# Side-chain requirements of a minibinder against SFRICE_009923

The target was SFRICE_009923 from Noctuidae, possibly a single domain of the protein: MFPGDGTLHWVPMTNGPLPPDAMIGGFENELTYIARAYHNRSICPGRYVPSTGRCFVPWGGRAHKKRQFEILCGFNAMWVKTRSNLIPPNAFVGGTSEVMNEPLYIGRAMIDNNLISGKVHTRYHLCYLPYNGREVEVVEYEILVIPENEVPQALPFTY

The starting design was an 86-residue minibinder: MDEREEEFLRELEEAVEAGDEERVREVVERVAEYFGDYVRFKQFMREFFERLKSGGLAPFKYRLFDIAFTDSPAQTIWYERLRRRR

Folding the sequences together gives this model.
Amino acid sequence: MFPGDGTLHWVPMTNGPLPPDAMIGGFENELTYIARAYHNRSICPGRYVPSTGRCFVPWGGRAHKKRQFEILCGFNAMWVKTRSNLIPPNAFVGGTSEVMNEPLYIGRAMIDNNLISGKVHTRYHLCYLPYNGREVEVVEYEILVIPENEVPQALPFTY
Amino acid sequence: MDEREEEFLRELEEAVEAGDEERVREVVERVAEYFGDYVRFKQFMREFFERLKSGGLAPFKYRLFDIAFTDSPAQTIWYERLRRRR
Repeated sequence: MFPGDGTLHWVPMTNGPLPPDAMIGGFENELTYIARAYHNRSICPGRYVPSTGRCFVPWGGRAHKKRQFEILCGFNAMWVKTRSNLIPPNAFVGGTSEVMNEPLYIGRAMIDNNLISGKVHTRYHLCYLPYNGREVEVVEYEILVIPENEVPQALPFTY
Repeated sequence: MDEREEEFLRELEEAVEAGDEERVREVVERVAEYFGDYVRFKQFMREFFERLKSGGLAPFKYRLFDIAFTDSPAQTIWYERLRRRR
């Protein structure tokens, strides 16, 4: 896929520099980026923290530090305020849950004056954010959406 | 960094310190038009963040961050789409 039109795509992180079109997802003392990693049969959205060189994903009450992950790149997207399981029809599918491979979306919210990104799980009606080693649950959050004429499926996980 | 880019940084810094959301949006849009290239725009905005970080980030609130850095993908998309429409 050619990224010149800003279409969202996943780039594997392999000990190299941050992709120049990496999507900023928030901040905690530094800019953090939208990322995802495999964990316990789930492809979990989370966040890349450059100072650590790692992706953190929320799963099972904890924030898991991952060495293998992908960075979301591109710019053809926007953040929409929502809550609970109110998922806009154009929400970007960022992963799959371990429960029946249900889609996971990408969400974010403020915690302690930090903007933290993570996963949205429609089955549990919550956004889950990896913060301070824990999985923080929020009911009100912003969800990542794409323009209506782009209908991406979750891309095959490459590792 | 050229003279125009330094002027943008001063304008952005001033707007953020003043809490002026409309001015931040206006300057970011002018920066995007100036570069015309998403990667160079993003590199410049990352540099701006580092300058705010050095100043403590105290005046930087979520809404100003959103307008400058994460609503910027949406603004950049709108800007790029307008440029592609003919």

The site combined target loop residues, including Pro20 to Ala22, Ile24 and Phe75, with strand residues such as Phe27, Leu31, Arg108, Leu115 and Glu142. Binder helix 3 lay along the stretch from Pro20 to Tyr33, while helix 4 reached from Ile24 toward Arg108 and Glu142. All structures and binding outcomes described here were computed, not measured. Each design was made from, and compared with, the best one so far, termed the incumbent.

## Positions across helices 3, 4 and 5

The first design combined R46A and Y62P. Binder Arg46 had hydrogen-bonded to the target's Tyr33 and the backbone of Pro20 and Ala22, and rested on Leu31. Binder Tyr62 had packed against target Met110, Leu115 and Glu142, also hydrogen-bonding to the glutamate. The paired change was predicted to hurt binding. In a shifted pose, Ala46 only grazed Leu31, and Pro62 lay against target Met110 and Asn113. Lost hydrogen bonds or a proline-distorted helix could have been responsible, but the two mutations were not separated.

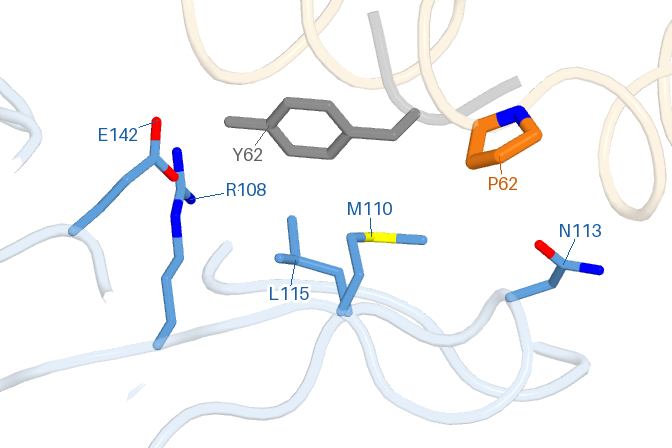
Y62P beside target Arg108, Met110, Asn113, Leu115 and Glu142, with the old side chain gray, the new one orange and target residues blue. These views use one predicted model apiece and draw its polar contacts as dashes; the text goes by what most predictions agree on, which may be fewer bonds.

Y79Q replaced a helix 5 tyrosine that had no consistent target contact. In this variant, predicted recognition of the target was poorer than in the incumbent. The glutamine brushed target Asn76, Ala77 and Met78, and the binder moved, costing its Arg46 the bonds to target Ala22 and Tyr33. The tyrosine may have supported the pose indirectly.

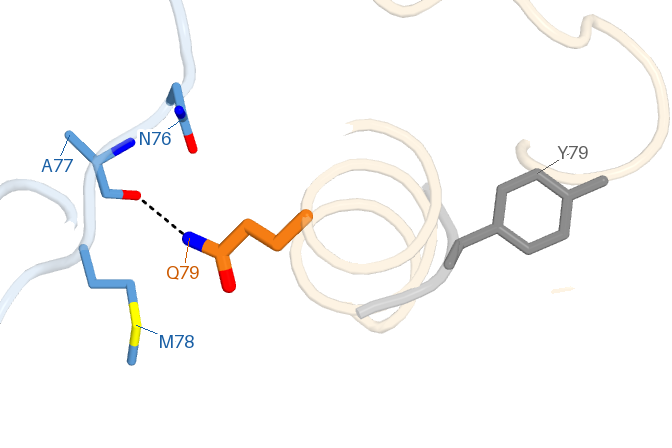
Y79Q near target Asn76, Ala77 and Met78, with the old binder laid onto the new pose.

## Helix 3 and the surface from Pro20 to Leu31

K42N shortened a binder lysine that had packed against target Ile24. The model indicated a weaker interface. Asn42 bonded to the target's Ala22 backbone but left Ile24, and as the pose shifted, binder Tyr62 lost its bond to target Glu142. The new hydrogen bond apparently did not compensate for giving up a long side chain.

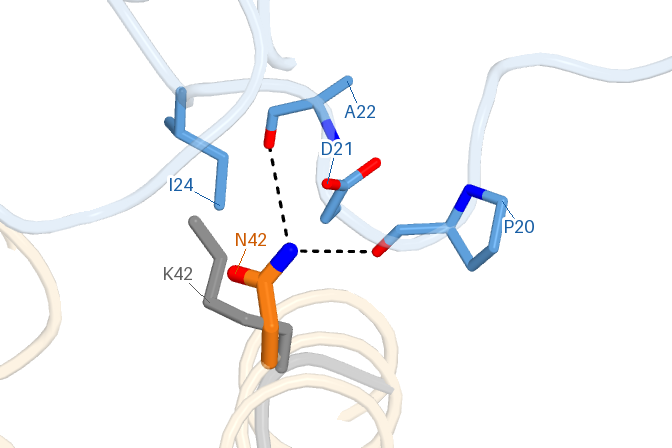
K42N with target Pro20, Asp21, Ala22 and Ile24.

V39A and F60P were introduced together. Binder Val39 had rested on target Pro20, whereas Phe60, in a binder loop, had no stable contact. The binder was now expected to bind far less readily, and could not be placed reliably on the target. Proline may have constrained the loop unfavorably, although this design alone could not assign the loss to either mutation.

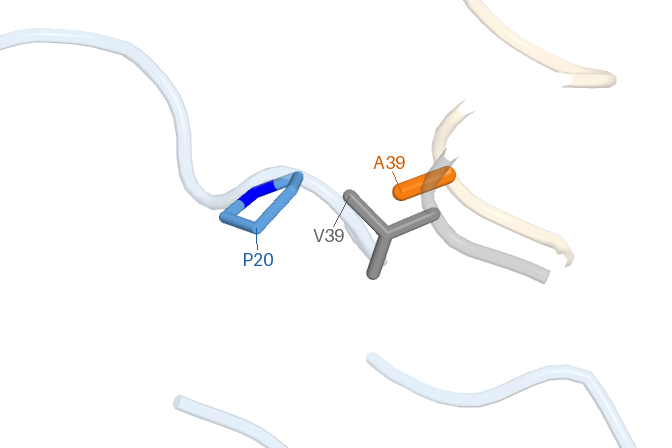
V39A beside target Pro20.

The next design paired K42R with A58L, changing the lysine on target Ile24 and a binder loop alanine with no regular contact. Once these were introduced, the predicted interaction strengthened, and the design became the incumbent. Arg42 both packed on Ile24 and bonded to the Ala22 backbone, while Leu58 just reached target Asn29. The pose shifted, and binder Arg46 lost its bonds to Ala22 and Tyr33. Arginine's long stem and hydrogen-bonding tip plausibly suited this loop, though the credit could not be divided between the mutations.

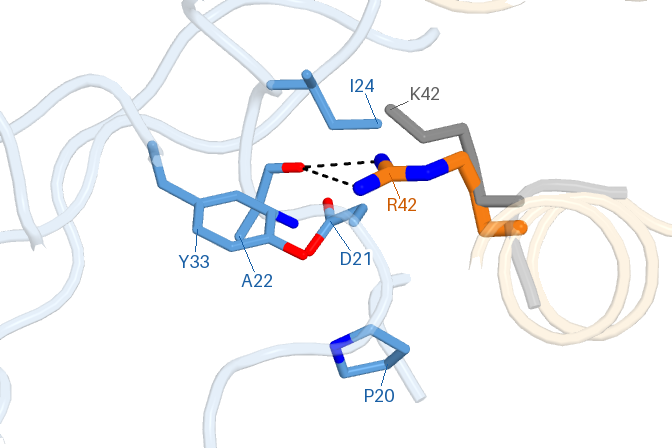
K42R with target Pro20, Asp21, Ala22, Ile24 and Tyr33.

F49L altered the binder phenylalanine lying against target Phe27, Glu30 and Leu31. When placed in the incumbent, it shifted predicted binding very unfavorably, leaving no dependable pose. Leucine is also hydrophobic, so this patch probably needed the size or flat face of the aromatic ring.

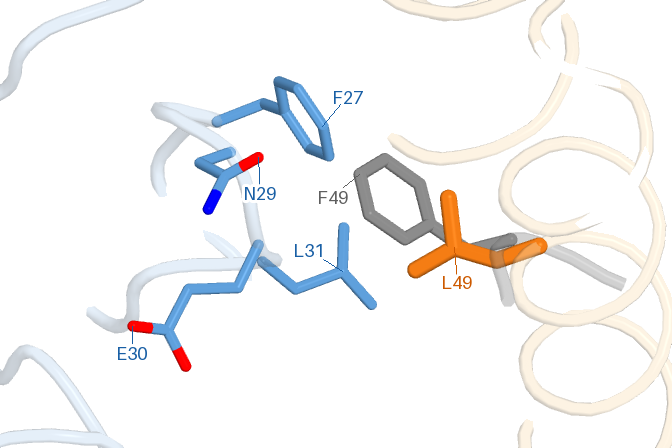
F49L with target Phe27, Asn29, Glu30 and Leu31.

R42W exchanged the binder arginine that spanned target Ile24 and the Ala22 backbone. The change was predicted to impair binding. Trp42 kept the Ile24 packing but lacked the hydrogen bond. Taken with the asparagine variant, this suggested that the position favored reach and hydrogen bonding together.

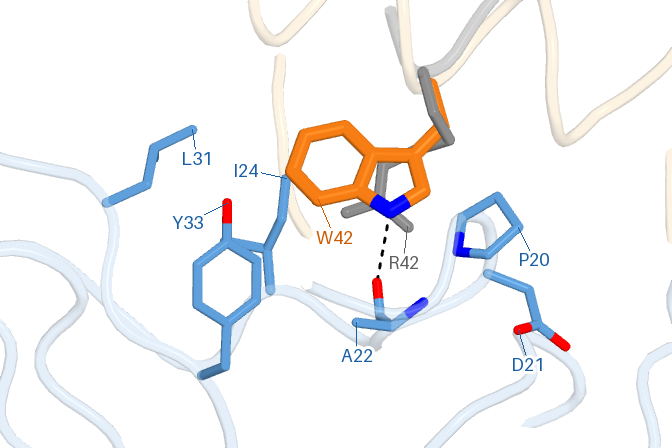
R42W with target Pro20, Asp21, Ala22, Ile24, Leu31 and Tyr33.

Y38M replaced the binder tyrosine packed against target Asp21 and Phe75. Modelled recognition in this variant fell below that of the incumbent. Met38 retained only Phe75, and binder Arg42 and Thr70 both left target Ile24, although Arg42 found new backbone partners. A flexible methionine probably bridged the two target loops less well than a broad ring.

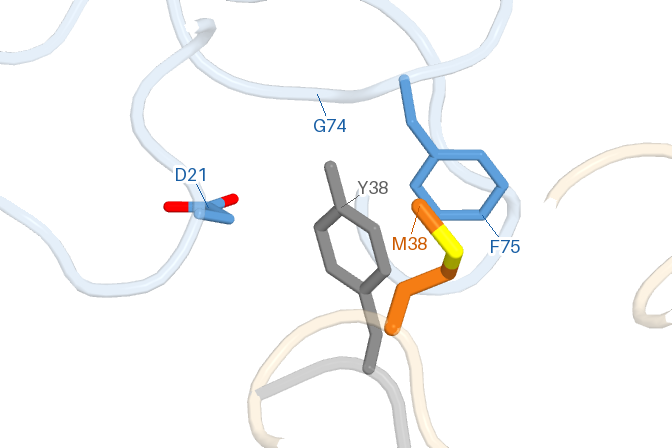
Y38M with target Asp21, Gly74 and Phe75.

V39A was then tested alone, trimming the binder valine on target Pro20. According to the model, it strengthened the interface, and it was carried forward with K42R and A58L. Ala39 still packed on Pro20, while binder Arg42, Tyr62 and Gln75 gained hydrogen bonds to the target's Pro20 backbone, Arg108 and Phe75 backbone, respectively. A smaller, helix-favoring residue may have let the binder settle more snugly. The result also implicated F60P in the earlier paired loss, although the background had since changed.

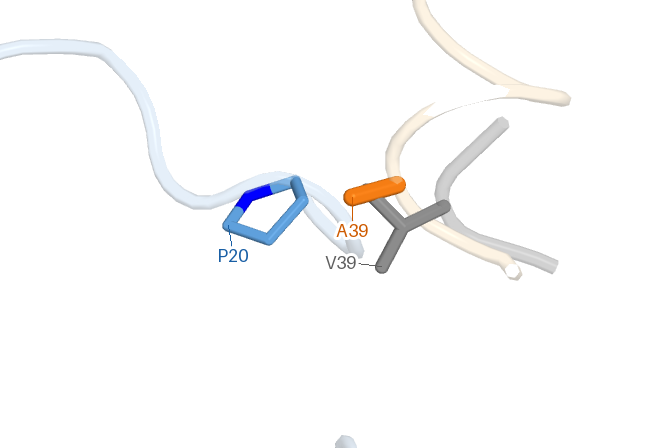
The single mutation V39A next to target Pro20.

## Helix 4 and the strands around Arg108

R63A removed a binder arginine that had no persistent target contact. With this mutation, the binder was predicted to bind much less readily. Ala63 made no lasting contact either, but the pose moved and helix 3 lost packing on target Pro20, Asp21 and Glu30. Direct contacts at position 63 did not explain this; the arginine may have stabilized the binder itself.

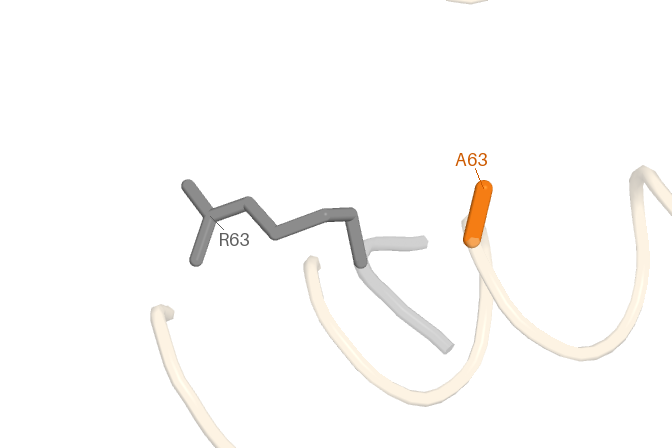
R63A, with no target residue near enough to be drawn.

T70I replaced a binder threonine that packed on target Ile24 and hydrogen-bonded to Arg108. Once it was introduced, the computed interaction weakened sharply. Ile70 preserved the packing but could not form the bond. Both residues are branched at the beta carbon, so the loss probably reflected the missing hydroxyl or the added bulk beside a charged target group.

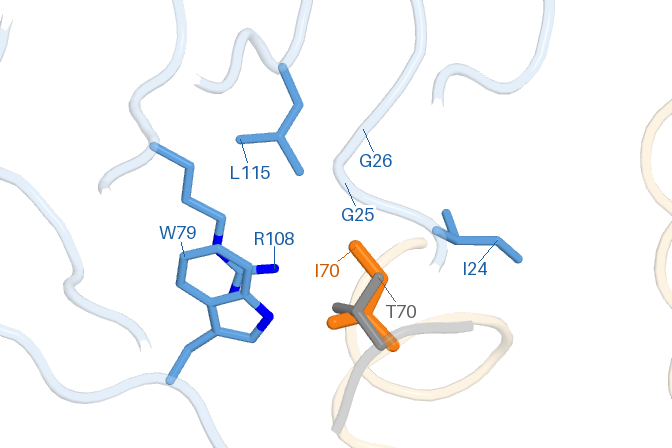
T70I with target Ile24, Gly25, Gly26, Trp79, Arg108 and Leu115.

R63A was next combined with L64I, neither binder residue having held a steady target contact. Placed in the incumbent, the pair shifted predicted binding unfavorably. Neither new residue engaged the target, while binder Phe60, Phe69 and Gln75 lost contacts with target Phe27, Ile24 and Phe75, respectively. The penalty was smaller than for R63A alone, so Ile64 may have partly compensated, for reasons the contacts did not reveal.

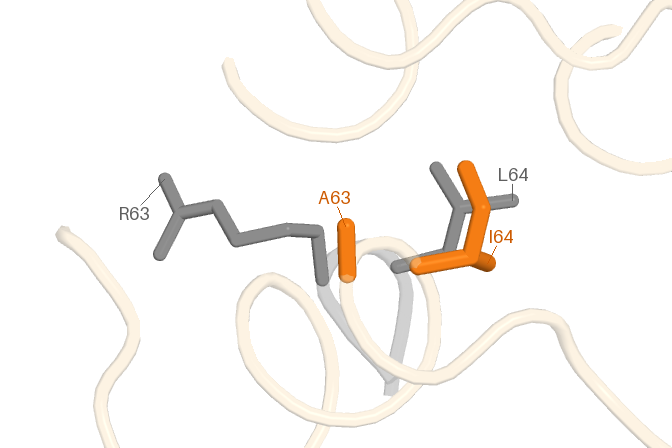
R63A and L64I, with no target residue within drawing range.

Y62W was paired with L82A. Binder Tyr62 had bonded to target Arg108 and Glu142 and packed on Met110 and Leu115, while Leu82, in helix 5, had rested on target Asp5 and Phe75. The double change was predicted to hurt binding severely. In an altered pose, Trp62 lay on target Phe27 and Ala82 on target Asn76, each having abandoned its former partners. An oversized ring at 62 or lost hydrophobic bulk at 82 could account for the result.

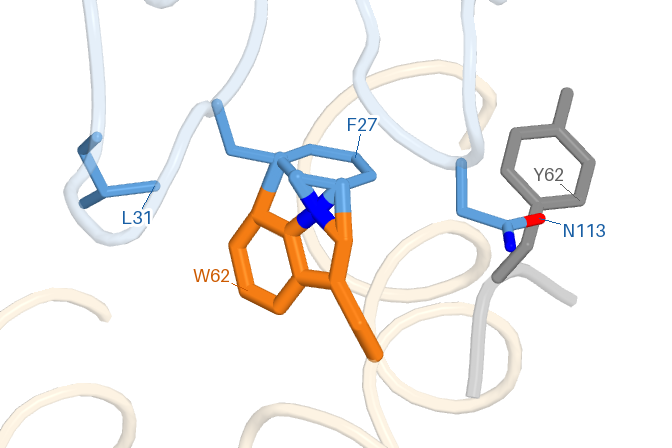
Y62W with target Phe27, Leu31 and Asn113, the old binder laid onto the new pose.

Y62L changed only that tyrosine, with its bonds to target Arg108 and Glu142 and its packing on Met110 and Leu115. Predicted recognition in this variant was far poorer than in the incumbent. Leu62 held only Met110, and the displaced binder also lost packing on target Pro20 and Glu30. Tyrosine probably fitted because its ring covered nonpolar residues while its hydroxyl reached charged ones, a combination that proline, tryptophan and leucine all lacked.

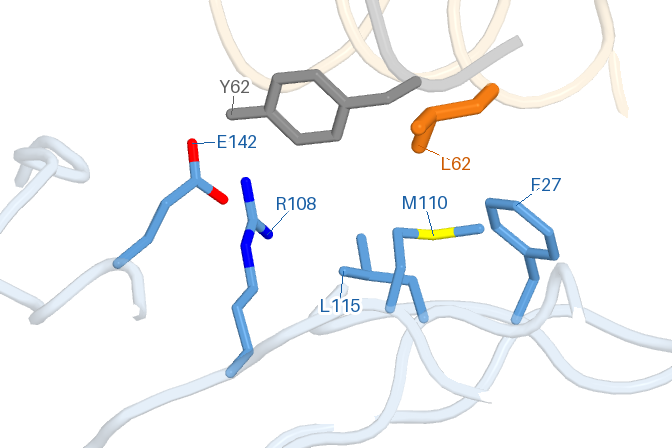
Y62L with target Phe27, Arg108, Met110, Leu115 and Glu142.

## The flank around target Phe75

Y38N and F69V together replaced two binder aromatics, Tyr38 on target Asp21 and Phe75, and Phe69 on target Ile24. The model indicated a greatly weakened interface and gave no trustworthy arrangement of the complex. Both mutations reduced the available packing surface, a likely cause, though their shares remained unknown.

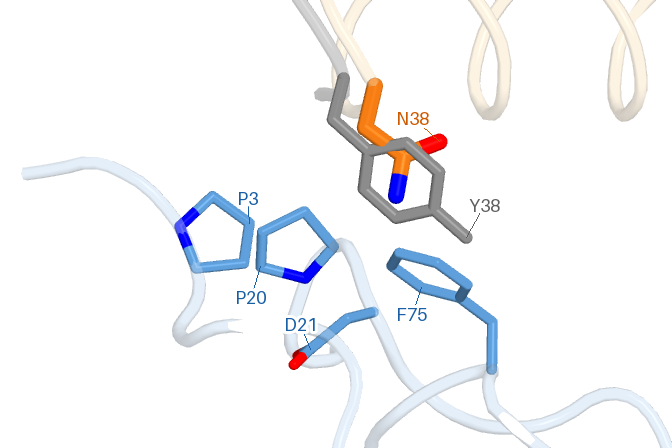
Y38N with target Pro3, Pro20, Asp21 and Phe75, the variant laid onto the earlier design's pose.

Q75N shortened a binder glutamine in helix 5 that had bonded to the backbone of target Phe75 and Ala77. The binder was now predicted to bind more readily, and this design became the incumbent. Asn75 gave up Ala77, but kept the bond to Phe75 and also packed against it. The shorter amide may have fitted more closely, with less flexibility to lose on binding.

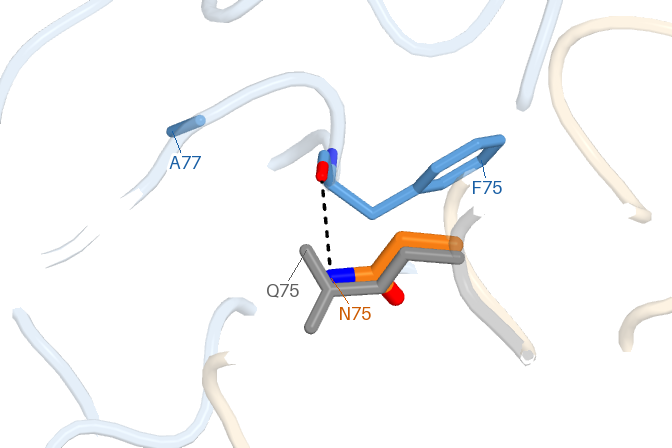
Binder mutation Q75N beside target Phe75 and Ala77.

## The interface as a whole

The best design carried V39A, K42R, A58L and Q75N. Its predicted binding was far better than that of the start, and its interface was modelled with confidence.

Its sequence was: MDEREEEFLRELEEAVEAGDEERVREVVERVAEYFGDYARFRQFMREFFERLKSGGLLPFKYRLFDIAFTDSPANTIWYERLRRRR

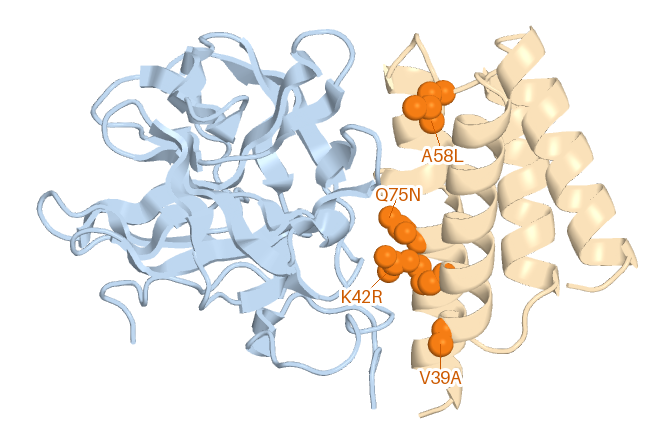
The final complex, with the target pale blue, the binder pale orange and side chains that differ from the start as orange spheres.

The predictions favored aromatic residues at three binder positions: Phe49 on target Phe27 and Leu31, Tyr38 across target Asp21 and Phe75, and Tyr62 on target Met110 and Leu115 with its hydroxyl toward Glu142. Binder Phe65 and Phe69 also covered target Ile24, and Asp66 formed a salt bridge with Arg108, but none was varied alone.

Around this core, the models preferred well-sized polar partners: Thr70 for target Arg108, a long donor such as Arg42 for the target's Pro20 and Ala22 backbone, and a short amide, Asn75, for target Phe75. Position 39 did better with a small residue against target Pro20.

The calculations argued against replacing the interface aromatics with smaller or aliphatic residues, and against trading hydrogen-bonding groups for hydrophobic bulk at 42 or 70. Proline at 60 or 62 remained suspect, though it was tested only in pairs. The predictions also favored keeping binder Arg63 and Tyr79, although neither had a steady target contact when it was mutated.